The starting design was a nanobody of 115 residues, set against a metal-sulfur cluster assembly factor. Its binding loops lay across a helix of the target, the loop that follows it and a neighbouring strand. None of these binders was made or assayed; every structure and every effect on binding is a computed prediction.

Target sequence: MGEEAKGEEAIRKAIMEALSSVKDPEFGVDIVNLGLIYGVDIDIATKKANIRITMTTPTCPFAGQILMDVQEKLEKIEELDEIHVELVWDPPWSADMMSEEAKTMLGAL

Starting nanobody: QVQLVESGGALVQPGGSLRLSCAASGFTRGNSLSRWYRQAPGKEREWVAGMISYLGVTSYEDSVKGRFTISRDDARNTVYLQMNSLKPEDTAVYYCNVRAKHSYWGQGTQVTVSS

Computed backbone of the complex, before any changes:
Amino acid sequence: MGEEAKGEEAIRKAIMEALSSVKDPEFGVDIVNLGLIYGVDIDIATKKANIRITMTTPTCPFAGQILMDVQEKLEKIEELDEIHVELVWDPPWSADMMSEEAKTMLGAL
Amino acid sequence: QVQLVESGGALVQPGGSLRLSCAASGFTRGNSLSRWYRQAPGKEREWVAGMISYLGVTSYEDSVKGRFTISRDDARNTVYLQMNSLKPEDTAVYYCNVRAKHSYWGQGTQVTVSS
């Protein structure tokens, strides 16, 4: 495994950890466990990352808060020079996309 | 080097309006997150409004919702805060903050709302 592949894996881990600290205020669950992260694309050569994110509904009243929190947390990653967030809607989010932990937690509520 | 310069602060009567400007220079990359903070005498600095320009996303502190509007002119690399229906409790030094890889602050502009 080359040094750039190890560097990308470390950056990807840092991104996912940062995303896991962002909670959806409506559900009280972090956006990773809620299944909102559709992809993470890293370009090591240019130190850029693109994060494909969805919302539980197109009319989510907390989308602005969530997206600003995401942007702020990811911009702290020293290995990256640029963070872009792409809001995507296909496929539409469904509850089946939640982790088993999130499904259990929301069912117990 | 990166510089942020706020302007537009003034003395106004309650119910009045002001537009603050934050001119940015020296950035070599896009600046994604822009925010306004304010600090009243003897108080801690508090967040007022923020935006992510490329997404068109804005967010506001509850006490200013519906009265203040954050916006950006990409051609001028300038962030604005339109303040309407001003109240004496809006009296403060207003600071712009731009976050990219690092956090950058201006020196502030004074807004005083008084009869």

Residues are numbered sequentially along each chain, without an antibody numbering scheme, and all mutations are in the binder. In CDR1, L33 rested on the target helix at M68 and E72, and R35 formed a salt bridge with E72. In CDR2, I52 covered the target's L67, M68 and Q71, while V57 lay against its G64. The binder's Y54 linked helix and strand, hydrogen bonding to Q71 and the V85 backbone and packing against Q71, H84 and V85, with L55 also touching V85. From CDR3, K101 reached E78 and D81 in the target loop.

## Round 1: positions 35, 57 and 101

The mutations were R to K at position 35, V to L at position 57 and K to W at position 101. Predicted affinity was far lower, and no reliable pose emerged. Tryptophan could not reproduce the salt bridge from K101 to the target's D81, a plausible cost, although the simultaneous changes facing E72 and G64 may have contributed.

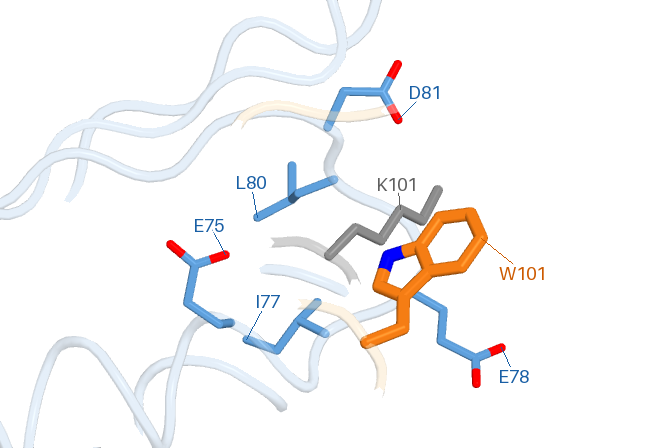
K to W at position 101 near target residues E75, E78 and D81, with the old side chain gray, the new one orange and the target's residues blue. The close-ups each come from a single predicted structure, whose polar contacts are dashed; only those that persist from model to model count as bonds in the text.

## Round 2: positions 33 and 50

L to F at position 33 was paired with G to L at position 50. The modelled interface deteriorated sharply, leaving the binder's placement uncertain. L33 had fitted against the target's M68 and E72, and G50 had only grazed M68. Both replacements added bulk beside the same methionine, perhaps more than the space allowed.

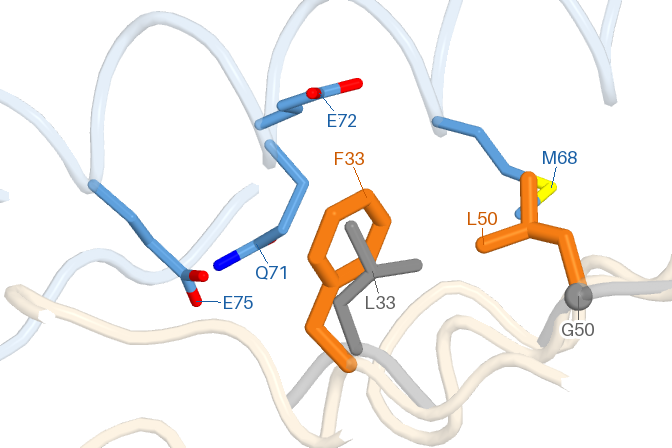
L to F at position 33 and G to L at position 50, overlaid on the earlier pose near target residues M68 and E72.

## Round 3: positions 32, 50 and 57

This round combined S to N at position 32, G to V at position 50 and V to D at position 57. Predicted affinity fell steeply, without a dependable pose. S32 had scarcely met the target's E75. Likelier liabilities were the added bulk at position 50 and a carboxylate, costly to strip of water, where valine had covered the target's G64.

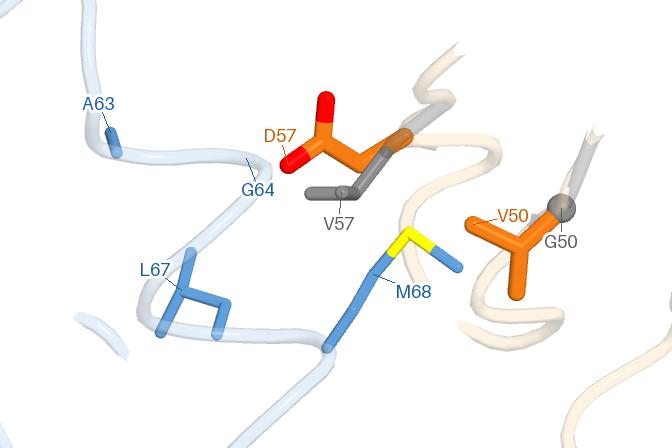
V to D at position 57 and G to V at position 50, superimposed on the earlier pose beside target residues G64 and M68.

## Round 4: positions 33 and 52

With L to P at position 33 and I to Y at position 52, the modelled interface deteriorated severely and could not be placed with confidence. The original side chains had together covered the target helix from L67 to E72. Proline has less reach and constrains the backbone, while tyrosine needs more room, so either could have spoiled that fit.

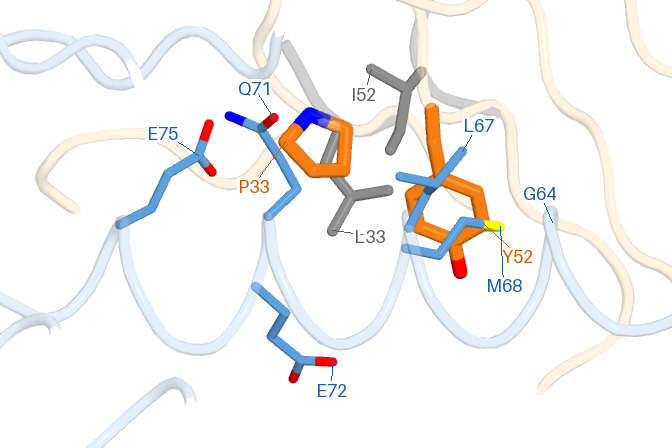
I to Y at position 52 and L to P at position 33, laid onto the earlier pose by target residues L67, M68, Q71 and E72.

## Round 5: positions 34 and 99

S to E at position 34 came with R to L at position 99, and predicted affinity was higher. In CDR3, R99 had only brushed the target's E72, E75 and K76, whereas leucine packed against E72 and E75, presumably using the nonpolar stems of the glutamates. Position 34 made no lasting contact either way. The binder's K101 gained a hydrogen bond to the L80 backbone, though I52 slipped off L67 and Y54 stopped packing on Q71. Both mutations entered the running best.

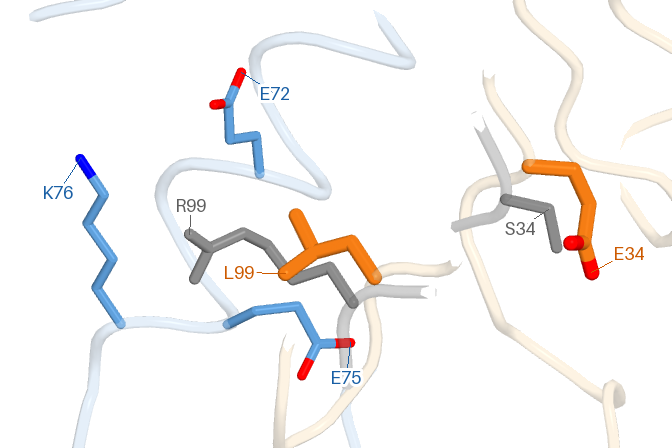
R to L at position 99 and S to E at position 34, with target residues E72, E75 and K76.

## Round 6: positions 35, 54 and 58

The changes were R to N at position 35, Y to R at position 54 and T to R at position 58. Predicted affinity dropped far below that of the running best, and no credible pose remained. Asparagine could not keep the salt bridge to the target's E72, and arginine lacked the ring that had lain on H84 and V85. T58 had been marginal to the interface.

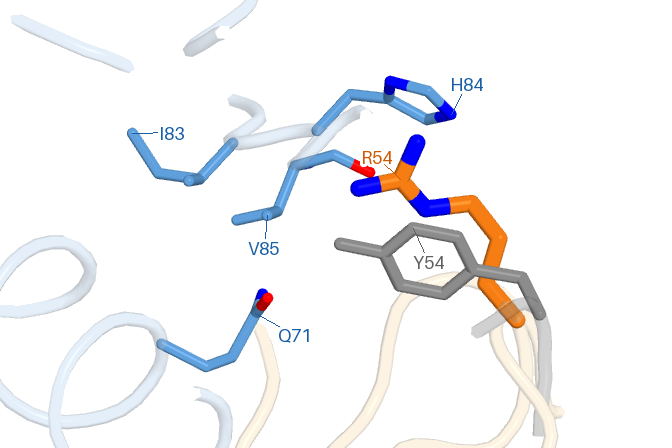
Y to R at position 54, placed on the earlier pose near target residues Q71, H84 and V85.

## Round 7: positions 100, 102 and 103

CDR3 received A to V at position 100, H to R at position 102 and S to D at position 103. The modelled interface improved. The mutated residues' own contacts did not explain this: position 100 still only skimmed the target's E75, and the others held no steady contact. Their neighbour K101, however, traded its E78 hydrogen bond and D81 salt bridge for hydrogen bonds to the backbone of E75 and I77, suggesting that the loop had resettled. All three mutations were carried forward.

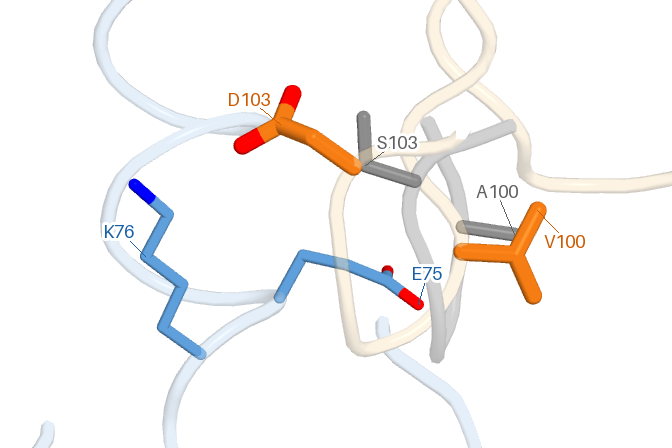
A to V at position 100 and S to D at position 103, beside target residues E75 and K76.

## Round 8: positions 33, 55 and 99

L to N at position 33, L to F at position 55 and L to K at position 99 gave a much lower predicted affinity and an unresolved pose. These leucines had packed on the target's M68 and E72, L67 and V85, and E72 and E75, respectively. Lysine might seem a natural partner for the glutamates, but any benefit was hidden in a variant that disturbed so much packing.

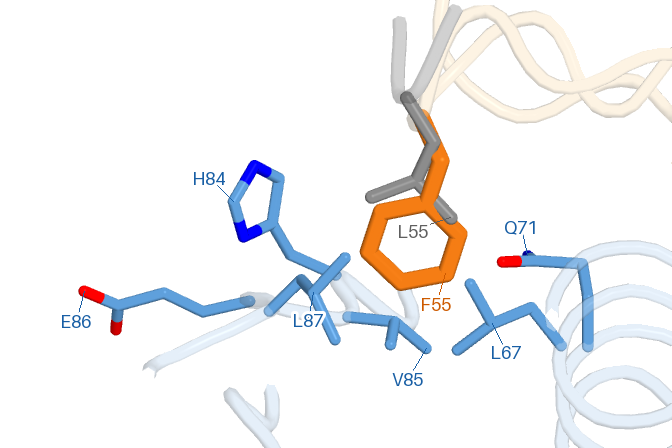
L to F at position 55, overlaid on the earlier pose near target residues L67 and V85.

## Round 9: positions 35 and 55

After R to M at position 35 and L to T at position 55, the modelled interface deteriorated greatly. Methionine leaned on the target's M68 but gave up the salt bridge with E72. The shorter threonine left L67 and hardly reached V85. The binder's I52 and V57 picked up packing on L67, evidently too little compensation, and its N31 lost hydrogen bonds to Q71 and E82.

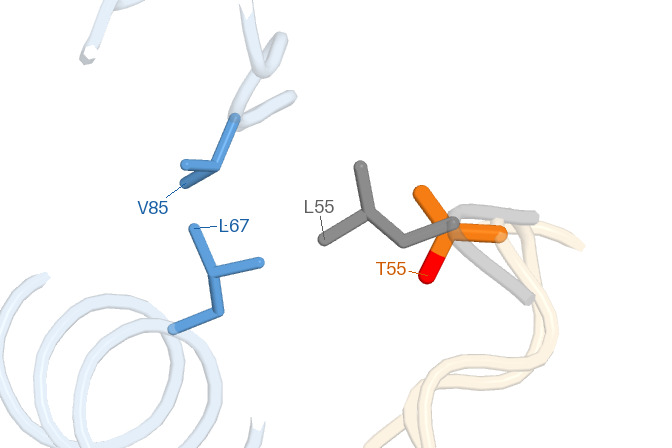
L to T at position 55, with target residues L67 and V85.

## Round 10: positions 31 and 32

In CDR1, N to I at position 31 accompanied S to P at position 32. Predicted affinity rose. N31 had hydrogen bonded to the target's Q71, E82 and I83 backbone, yet isoleucine kept no stable contact. Proline packed against Q71 where serine had been disengaged, and the binder's I52 returned to L67. A stiffer loop and closer packing may have outweighed the lost hydrogen bonds. The pair joined the running best.

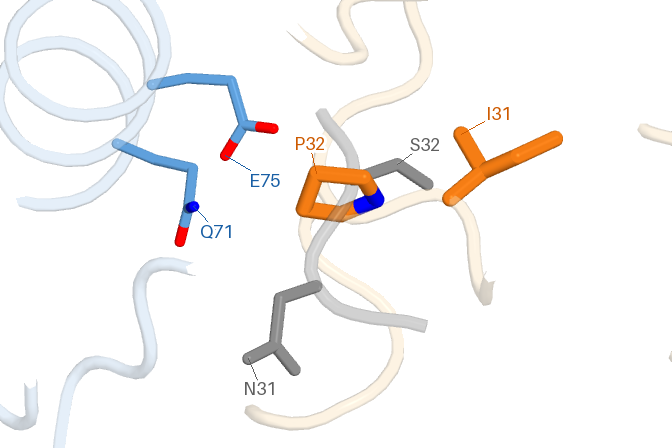
N to I at position 31 and S to P at position 32 near target residues Q71 and E75, with the old binder laid onto the new pose.

## Round 11: positions 52, 55 and 103

This variant carried I to V at position 52, L to Q at position 55 and D to Q at position 103. Its predicted affinity was far lower. Valine no longer reached the target's Q71, and Q55 moved from V85 to E86 and L87. The binder's Y54 lost its hydrogen bonds to Q71 and V85. Neutralizing D103 also removed a salt bridge that it had by then formed with the target's K76.

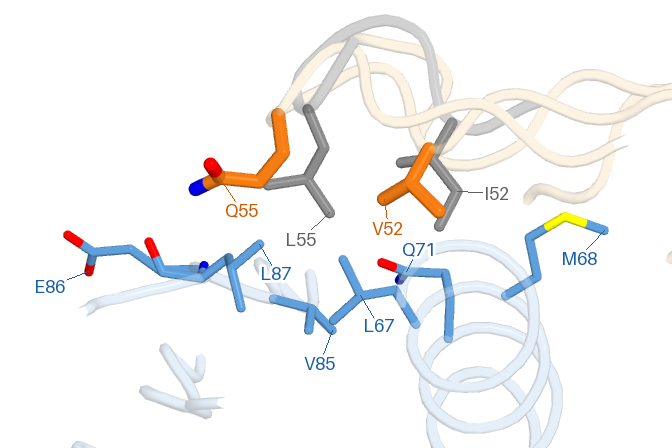
I to V at position 52 and L to Q at position 55, among target residues L67, Q71, V85, E86 and L87.

## Round 12: positions 32, 34 and 52

P to S at position 32, E to Y at position 34 and I to L at position 52 lowered predicted affinity. The contacts offered little explanation. Serine still touched the target's Q71 and added a hydrogen bond to E75, leucine kept isoleucine's partners, and position 34 stayed disengaged. The binder's R29 even gained a salt bridge with D81. A looser CDR1 was one possible cause.

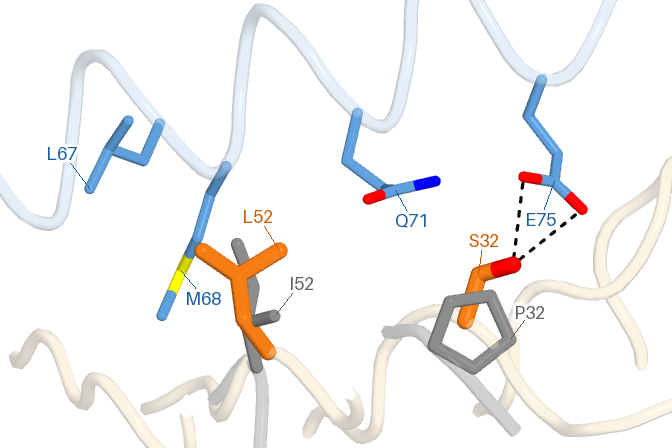
I to L at position 52 and P to S at position 32, with target residues L67, M68, Q71 and E75.

## Round 13: positions 35 and 54

R to K at position 35 was combined with Y to L at position 54, and the modelled interface deteriorated. Lysine preserved the salt bridge with the target's E72. Leucine, with neither ring nor hydroxyl, abandoned Q71 and V85 and only grazed H84, while the binder's I52 also left Q71. The missing tyrosine seemed the likelier cause, although it was not tested alone.

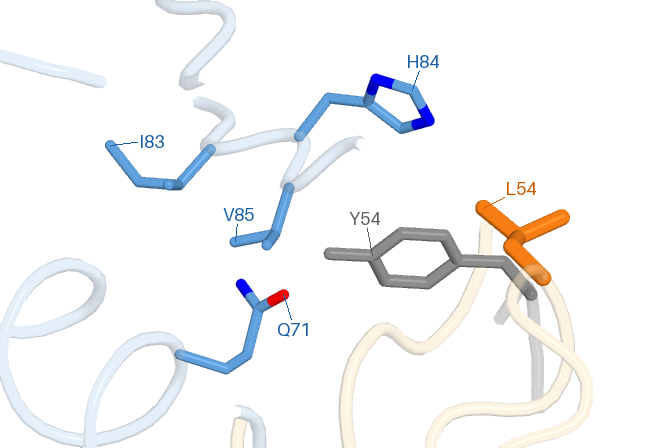
Y to L at position 54, facing target residues Q71, H84 and V85.

## Round 14: positions 35 and 52

Here R to K at position 35 came with I to F at position 52. Predicted affinity was much lower. Lysine again held the target's E72, but phenylalanine turned from L67 and M68 toward V85, keeping Q71. The binder's Y54 and L55 both lost their packing on V85, as though the new ring had displaced them.

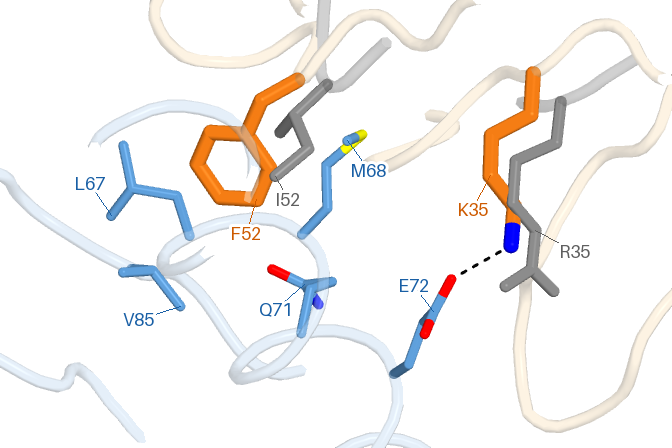
I to F at position 52 and R to K at position 35, with target residues L67, M68, Q71, E72 and V85.

## Round 15: positions 33 and 59

With L to F at position 33 and S to T at position 59, the modelled interface deteriorated. Phenylalanine retained the target's M68 and E72 and spread onto Q71, which the binder's P32 ceased to touch. Threonine shifted position 59 from G64 to M68. The larger side chains appeared to redistribute packing without improving the fit.

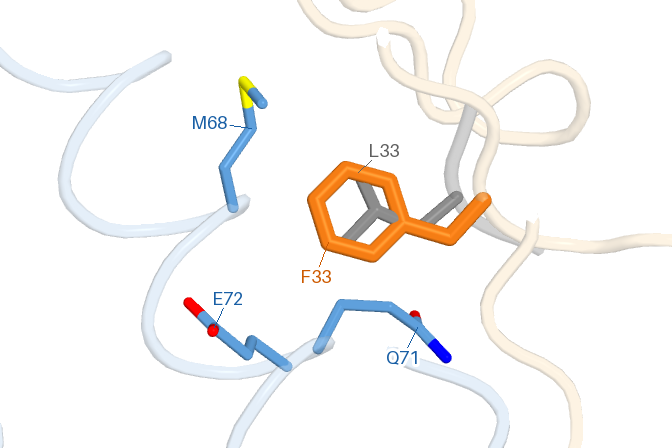
L to F at position 33, beside target residues M68, Q71 and E72.

## Round 16: positions 51, 55 and 100

The mutations M to V at position 51, L to W at position 55 and V to R at position 100 brought a large fall in predicted affinity. Position 51 remained peripheral. Tryptophan extended along the target strand from V85 to L87, hydrogen bonding to the V85 backbone, and arginine engaged E75 and the D81 backbone. Meanwhile, the binder's L33, I52 and V57 lost hold of E72, Q71 and G64, respectively. The gains at the edges may have come at the expense of the central helix.

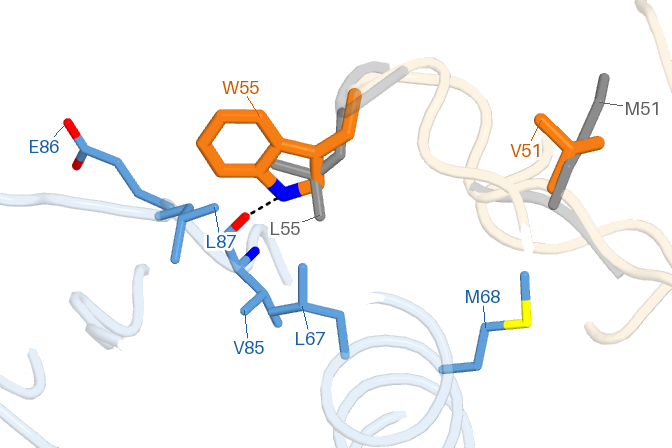
L to W at position 55 and M to V at position 51, with target residues M68, V85, E86 and L87.

## Round 17: positions 33 and 103

L to Q at position 33 and D to S at position 103 left predicted affinity lower. Glutamine stayed on the target's M68 and hydrogen bonded to its backbone, but released E72. Serine forfeited the salt bridge with K76, and the binder's Y54 stopped packing on Q71. The new hydrogen bond apparently did not repay these losses.

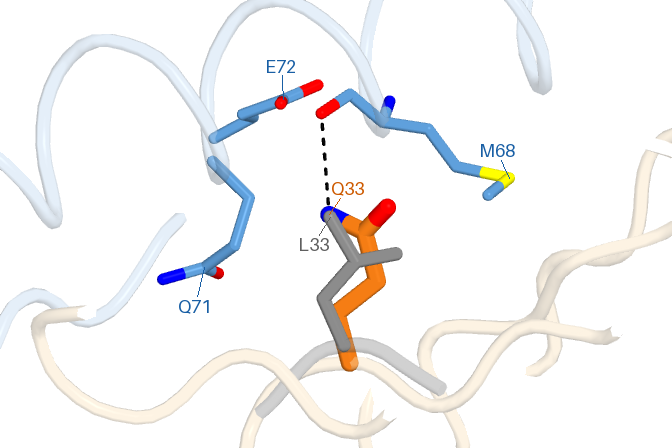
L to Q at position 33, near target residues M68, Q71 and E72.

## Round 18: positions 29, 33 and 101

R to S at position 29 was joined by L to Y at position 33 and K to Y at position 101. The modelled interface deteriorated drastically, with no trustworthy pose. R29 had formed a salt bridge with the target's E75 and touched D81 and E82, while K101 had hydrogen bonded to the backbone of E75, I77 and L80. Removing both positive charges from this acidic region probably hurt, and the ring at position 33 may have added strain.

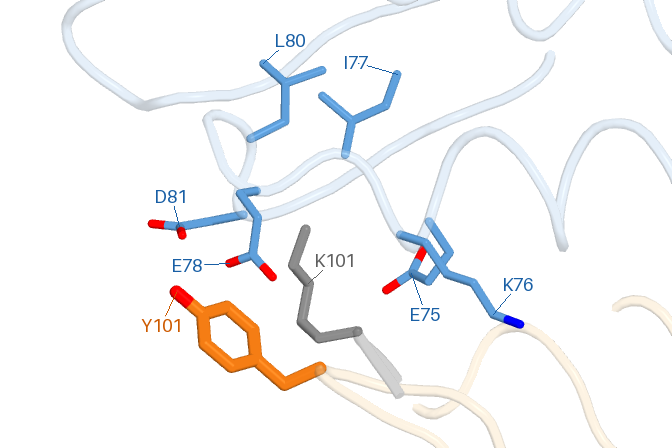
K to Y at position 101, superimposed on the earlier pose near target residues E75, I77, L80 and D81.

## What the predictions favor

The best design overall came from round 10, with a confidently modelled interface and a predicted affinity far higher than at the start. It had acquired I31, P32, E34, L99, V100, R102 and D103.

Final nanobody: QVQLVESGGALVQPGGSLRLSCAASGFTRGIPLERWYRQAPGKEREWVAGMISYLGVTSYEDSVKGRFTISRDDARNTVYLQMNSLKPEDTAVYYCNVLVKRDYWGQGTQVTVSS

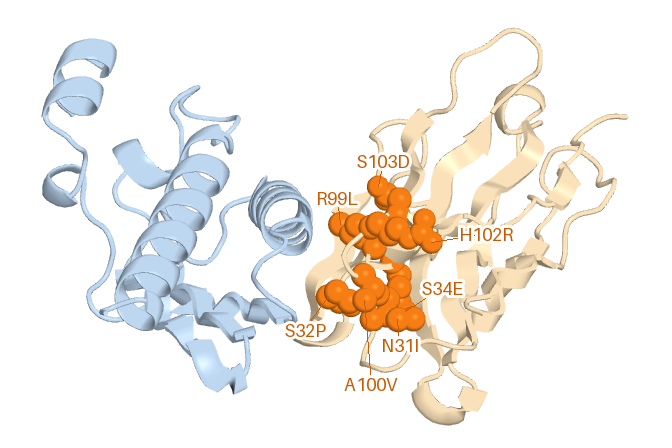
The whole final complex, with the target pale blue, the binder pale orange and the side chains that differ from the start as orange spheres.

Because mutations always came in groups, the preference at any single position is an inference. On the target helix, the predictions favored compact, mostly nonpolar binder side chains: P32 on Q71, L33 on M68 and E72, I52 across L67, M68 and Q71, V57 and S59 over G64, and L99 along E72, E75 and K76. At the strand they favored Y54, combining ring packing with hydrogen bonds, and L55 beside it on V85.

Around this core, they favored binder charges with well-placed target partners: R35 with E72, R29 with E75, and D103 with K76. K101 was best kept as lysine, whose amine suits the backbone carbonyls where the target helix ends.

The predictions argued against enlarging G50, placing aromatic rings at positions 33, 52, 55 or 101, and trading the central aliphatic residues for polar ones. Extra contacts were no guarantee of higher predicted affinity, particularly when they loosened the packing on the helix.